Designing a minibinder for a bacterial plasmid mobilization protein

The binder covers a long, mostly helical surface of a bacterial plasmid mobilization protein, where aliphatic and aromatic side chains lie among asparagines and glutamates. The 86-residue minibinder meets it with its second and third helices and nearby loops. All structures and binding effects here come from computation, not measurement.

Target sequence: MTENNRLAIRLNDKEMEKIAQSAATYGLTKSQYLKQVAQKSYLRKPLFDNATQQLIVRELAHQGNNLNQIAKYINANAANNIDMDRLNYNFEQIAKGYEKLWQQLQK

Starting binder: MKKEELLKSLEKEYKKLQKEADEKFEKNKKKFSKEQQLIYFFFREFAELIFKAAERAFSSSSLSSEDVQKIKNMLLKLFRRILFIF

Predicted starting complex, target first:
Amino acid sequence: MTENNRLAIRLNDKEMEKIAQSAATYGLTKSQYLKQVAQKSYLRKPLFDNATQQLIVRELAHQGNNLNQIAKYINANAANNIDMDRLNYNFEQIAKGYEKLWQQLQK
Amino acid sequence: MKKEELLKSLEKEYKKLQKEADEKFEKNKKKFSKEQQLIYFFFREFAELIFKAAERAFSSSSLSSEDVQKIKNMLLKLFRRILFIF
Repeated sequence: MTENNRLAIRLNDKEMEKIAQSAATYGLTKSQYLKQVAQKSYLRKPLFDNATQQLIVRELAHQGNNLNQIAKYINANAANNIDMDRLNYNFEQIAKGYEKLWQQLQK
Repeated sequence: MKKEELLKSLEKEYKKLQKEADEKFEKNKKKFSKEQQLIYFFFREFAELIFKAAERAFSSSSLSSEDVQKIKNMLLKLFRRILFIF
């Protein structure tokens, strides 16, 4: 393929660093990275809008925190009388958070 | 039942659920957006992380066999709800 054209752009240090890091992540030169992004993306619409993305991140973080709290409780009380109703409630909340997120993505 | 047997039972039942869920998801894949397919894989990975954490905890804990059995049953209920979310 003949590459007959040249494009030059001016970038500040922050923009250059981001492009360099992104290209390195994919094992590409900066030029290769930019050409591939331009071919595959056209200021591509995000997979989720901002509100949906924030919802996903928030719910997954919430369920991860619930899981951490369960682990801490079990570790602290393993030799004692574990409150199984409390534990079951916490597992139920994880399942409900998952189901809520899935239902919101159906719409 | 001994803790070691309960752990093996948990692993066996979890893997069975995972296989069944993946097969059912593949059959219904056309009904889901690409976003939903991606989120299903995140949910599947999260269930795997829970399972691995439970394996480590049961192996190293001072939990009684009775408590392990009860928590195992809660985990299997949770895994079913996560893996068959659709």

Each candidate makes substitutions in the running best, initially the starting binder.

Problem: How does Glu35Gln compare with the running best in affinity?

Solution: Predicted affinity is about the same, so the substitution is not kept. Both side chains, in the second helix, rest against target Leu47 and Phe48. Glutamine adds a hydrogen bond to the Leu47 backbone, while binder Gln36 loses target Gln106.

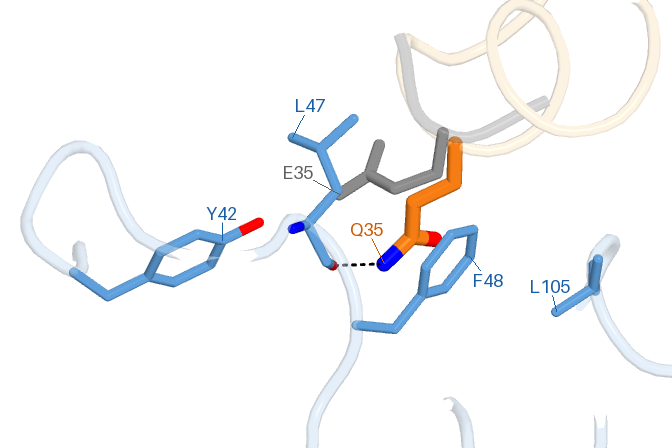
Glu35Gln, with the old side chain gray, the new one orange, and target residues including Leu47 and Phe48 blue. Each close-up shows one of several predicted models, with close polar atoms joined by dashes; a bond that most other predictions lack is treated as absent in the text.

Problem: Does Tyr40Ile/Met74Asn sacrifice binding strength?

Solution: Yes, a large loss is predicted. In the third helix, Met74 lies against target Met84, Leu87, Asn88 and Phe91. Asparagine hydrogen-bonds to Asn88 but gives up Met84 and Leu87. That lost nonpolar contact may outweigh the closer fit of Ile40 against target Trp102.

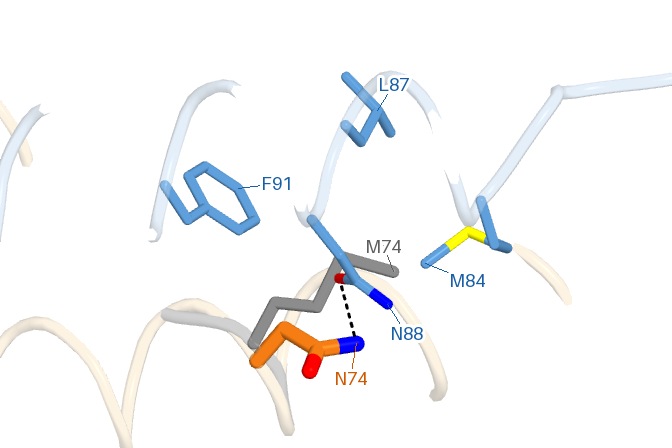
Met74Asn beside target Met84, Leu87, Asn88 and Phe91.

Problem: Does the Lys77His candidate bind more tightly?

Solution: No, it is predicted to bind about as tightly and is set aside. Histidine only grazes target Glu92, where lysine forms a salt bridge, suggesting that this bridge contributes little.

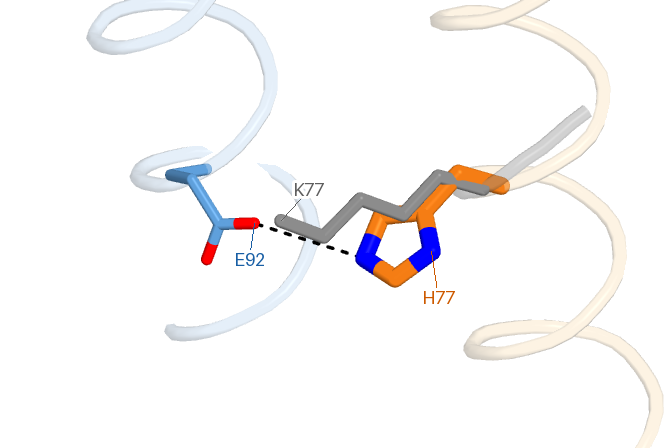
Lys77His beside target Glu92.

Problem: Is Asp67Asn/Lys70Met/Met74Phe/Ile85Met beneficial for engaging the target?

Solution: No, it is predicted to be very detrimental. Originally the first three positions all touch target Met84, and Ile85 meets target Tyr98, Glu99 and Trp102. The candidate cannot be placed reliably, so its contacts offer no explanation.

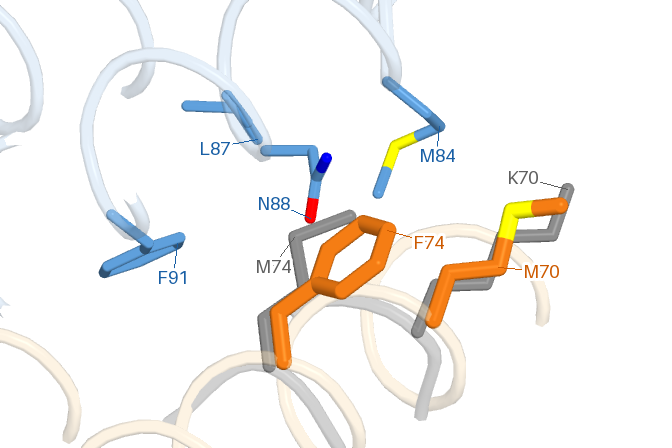
Met74Phe and Lys70Met with target Met84, Leu87, Asn88 and Phe91.

Problem: How does Phe46Ile/Met74Tyr measure up to the running best?

Solution: Its predicted affinity falls far short, with no dependable bound structure. Isoleucine removes a ring that lies against target Leu67 and Tyr98, and tyrosine may be too bulky for the space methionine fills. Either could be responsible.

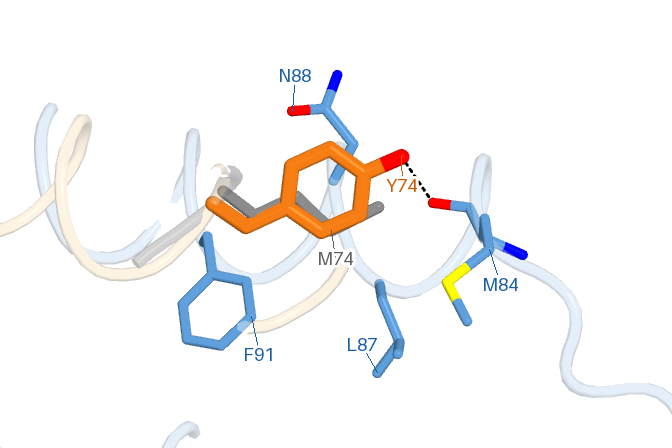
Met74Tyr with target Met84, Leu87, Asn88 and Phe91.

Problem: Does Gln36Leu cost binding strength?

Solution: No, predicted strength improves, and this becomes the running best. Leucine touches the same target residues as glutamine: Trp102, Leu105 and Gln106. A nonpolar side chain probably suits the tryptophan and leucine better than an amide, which is costly to remove from water.

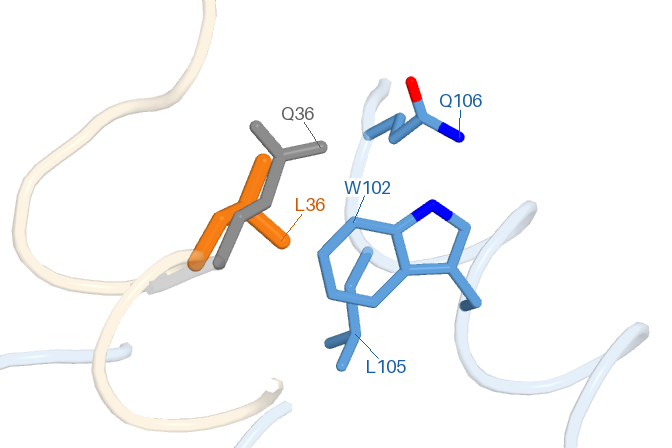
Gln36Leu beside target Trp102, Leu105 and Gln106.

Problem: Does Glu35Gln/Ile39Leu tighten binding?

Solution: No, modelled binding is much weaker. Binder Ile39 reaches target Phe48, Trp102 and Leu105, whereas leucine retains only Leu105. Gln35 again hydrogen-bonds to the backbone of target Leu47. Since Glu35Gln alone is neutral earlier, the altered branching at position 39 is the likelier cause.

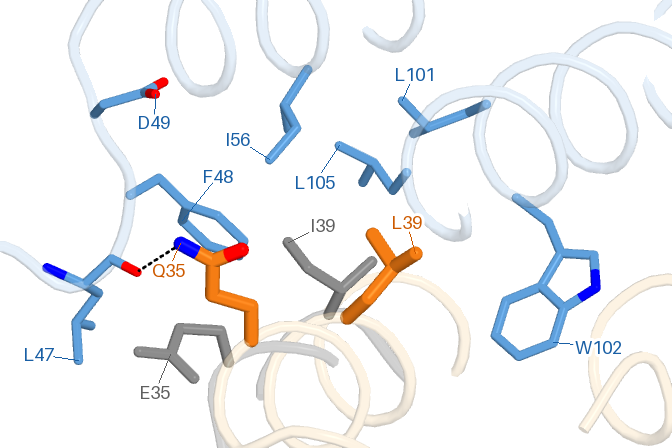
Ile39Leu and Glu35Gln with target Leu47, Phe48, Trp102 and Leu105.

Problem: Can Ile39Leu/Tyr40Trp/Ser62Pro/Met74Phe be regarded as beneficial?

Solution: No, it is computed to be very harmful, and no trustworthy complex emerges. Binder Tyr40 touches target Trp102, and Ser62 skims target Ala78 and Ala79. Suspicion falls more on replacing the well-connected Ile39 and Met74, though neither effect is isolated.

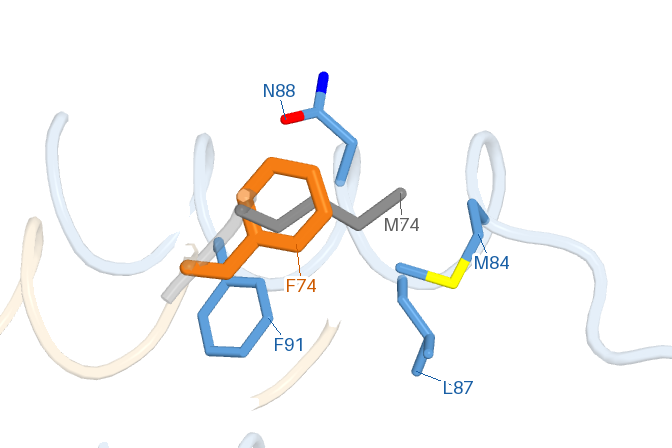
Met74Phe beside target Met84, Leu87, Asn88 and Phe91.

Problem: How does Tyr40Trp/Phe46Gln/Ala54Met/Ser62Pro compare in affinity?

Solution: It is predicted to outperform the running best, and all four substitutions carry forward. Gln46 trades target Leu67 for Leu60 and adds a hydrogen bond to target Tyr98. Met54 reaches target Leu67 and Ile70, where alanine has no lasting contact. Trp40 stays against target Trp102, and Pro62, in the binder's loop, settles onto target Ala78. Broader coverage may explain the gain, but no single substitution can claim it.

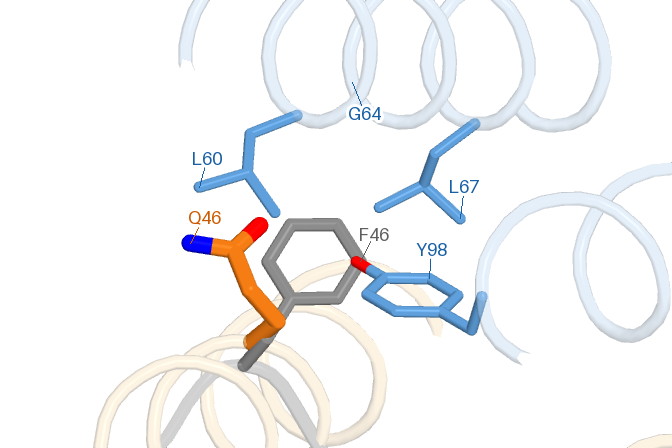
Phe46Gln with target Leu60, Gly64, Leu67 and Tyr98.

Problem: Does Leu63Tyr sacrifice binding strength?

Solution: Yes, predicted strength drops. In the loop, tyrosine keeps leucine's contacts with target Ile74 and Ala78, adds target Ile82 and hydrogen-bonds to the Ile74 backbone. However, binder Met54 loses target Leu67, so accommodating the ring may disturb the neighboring fit.

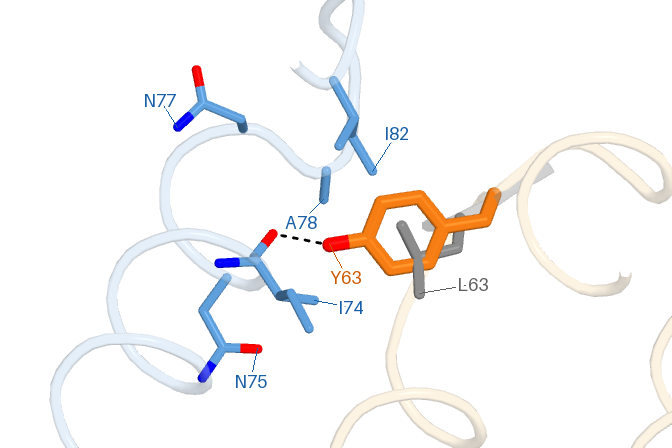
Leu63Tyr beside target Ile74, Ala78 and Ile82.

Problem: Does Glu35Lys/Leu36Phe/Met74Ser/Phe86Trp hold the target more tightly?

Solution: No, it is expected to bind less tightly. Phe36 keeps target Trp102 but loses Leu105 and Gln106. Ser74 hydrogen-bonds to target Asn88 but leaves Met84 and Leu87. Lys35 and Trp86 retain their predecessors' partners, so thinner packing at positions 36 and 74 is a plausible cause.

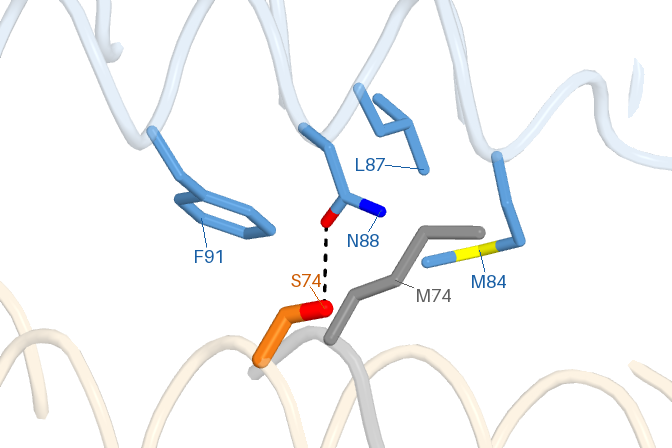
Met74Ser with target Met84, Leu87, Asn88 and Phe91.

Problem: Does Leu75Asn help the binder engage the target?

Solution: No, it is predicted to do considerable harm. Both side chains touch target Phe91, so the contacts alone do not explain this. Burying an amide against that ring may be costly, or asparagine may destabilize the third helix.

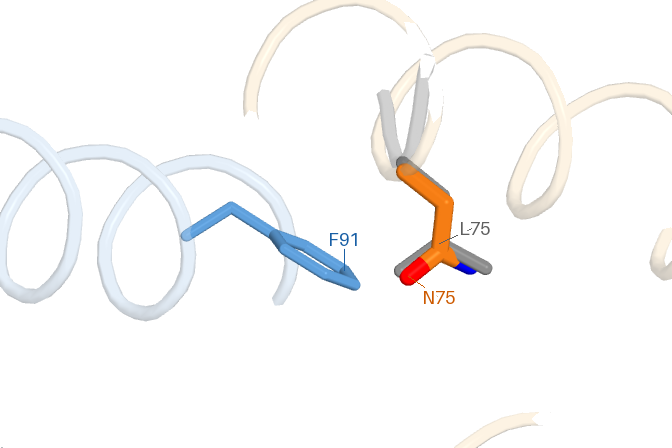
Leu75Asn beside target Phe91.

Problem: Where does Met74Arg/Arg81Gln stand against the running best?

Solution: Its computed affinity falls short. Arg74 forms a salt bridge with target Glu92 but abandons Met84 and Leu87. Gln81 keeps target Ala95 while losing arginine's bridges to Glu92 and Glu99. The new charge pair apparently cannot repay these losses.

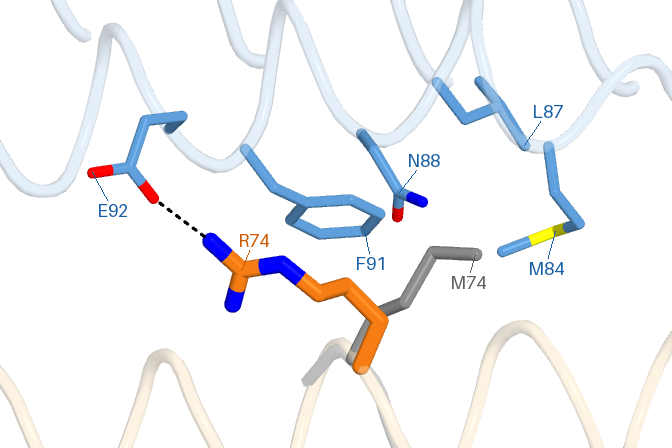
Met74Arg with target Met84, Leu87, Phe91 and Glu92.

Problem: Does Leu49Phe give up binding strength?

Solution: No, predicted strength is preserved, and the running best stands. Leucine has no consistent target contact, while phenylalanine reaches target Leu67. An added contact need not bring a gain.

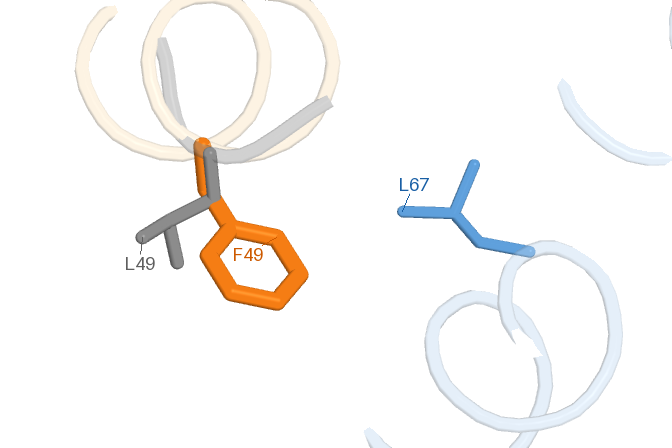
Leu49Phe beside target Leu67.

Problem: Does Pro62Lys/Leu63Phe bind more tightly than the running best?

Solution: No, far less tightly in the prediction. Lys62 loses proline's contact with target Ala78. Phe63 also leaves Ala78, keeping target Ile74 and gaining target Ile82, while binder Trp40 loses target Trp102. As with Leu63Tyr, this loop may accommodate a ring poorly.

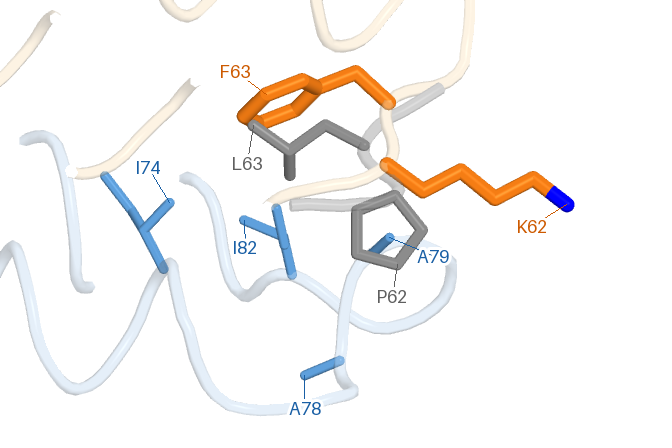
Leu63Phe and Pro62Lys with target Ile74, Ala78, Ala79 and Ile82.

Problem: Is Arg81Ser/Ile82Trp beneficial for binding?

Solution: No, the predicted damage is large, and the bound arrangement is uncertain. Serine cannot reproduce arginine's salt bridges to target Glu92 and Glu99, and tryptophan may crowd target Tyr98, where binder Ile82 rests.

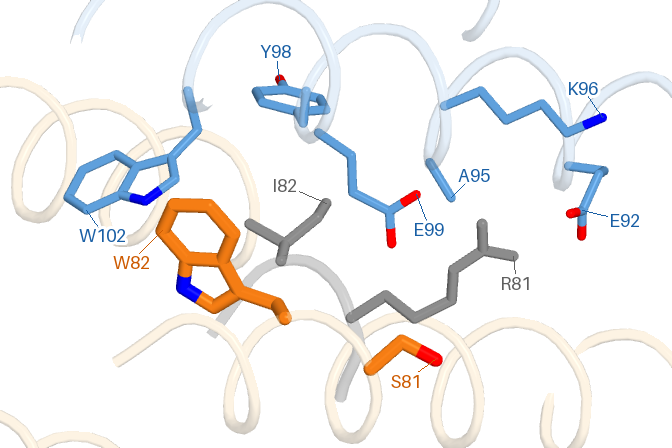
Arg81Ser/Ile82Trp overlaid on the earlier design's pose, with target Glu92, Tyr98 and Glu99.

Problem: How does Phe42Ile/Ala53Lys compare with the running best?

Solution: It comes out ahead in predicted affinity, and both substitutions are kept. In the second helix, Ala53 only brushes target Leu67, whereas lysine lies against it and hydrogen-bonds to target Asn68. Position 42 goes from no persistent contact to grazing target Leu60. Lysine's long hydrocarbon stem and polar tip seem to suit this mixed patch, though its effect is not isolated.

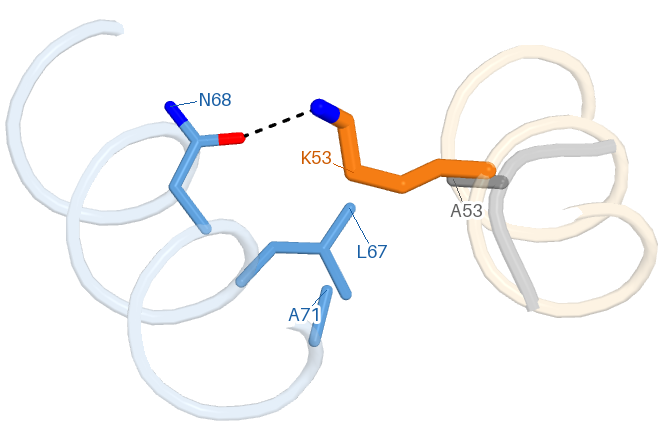
Ala53Lys beside target Leu67, Asn68 and Ala71.

The best design overall carries Gln36Leu/Tyr40Trp/Phe42Ile/Phe46Gln/Ala53Lys/Ala54Met/Ser62Pro and is predicted to bind far better than the start.

Final binder: MKKEELLKSLEKEYKKLQKEADEKFEKNKKKFSKELQLIWFIFREQAELIFKKMERAFSSSPLSSEDVQKIKNMLLKLFRRILFIF

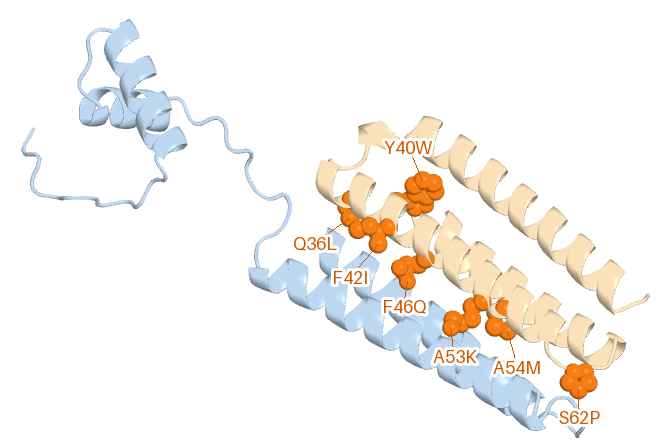
The final complex, with the target pale blue, the binder pale orange, and side chains that differ from the start as orange spheres.

The predictions favor a continuous nonpolar face with closely fitted side chains. Around target Phe48, Trp102 and Leu105, they favor binder Leu36 and Ile39, with aromatic Trp40 and Phe43 alongside. Around target Met84, Leu87 and Phe91, they favor retaining binder Met74 and Leu75, flanked by Ile71 and Leu78. Every candidate replacing Met74 fares worse, although each also carries other substitutions.

Between these patches, the favored combinations put binder Met54 on target Leu67 and Ile70, and let binder Gln46 and Lys53 hydrogen-bond to target Tyr98 and Asn68 while also packing. They keep compact Pro62 and Leu63 against target Ala78, and Arg81 beside target Glu92 and Glu99. The predictions discourage aromatic rings at binder positions 63 and 74, leucine at 39, asparagine at 75, and giving up methionine's packing at 74 for a hydrogen bond or salt bridge.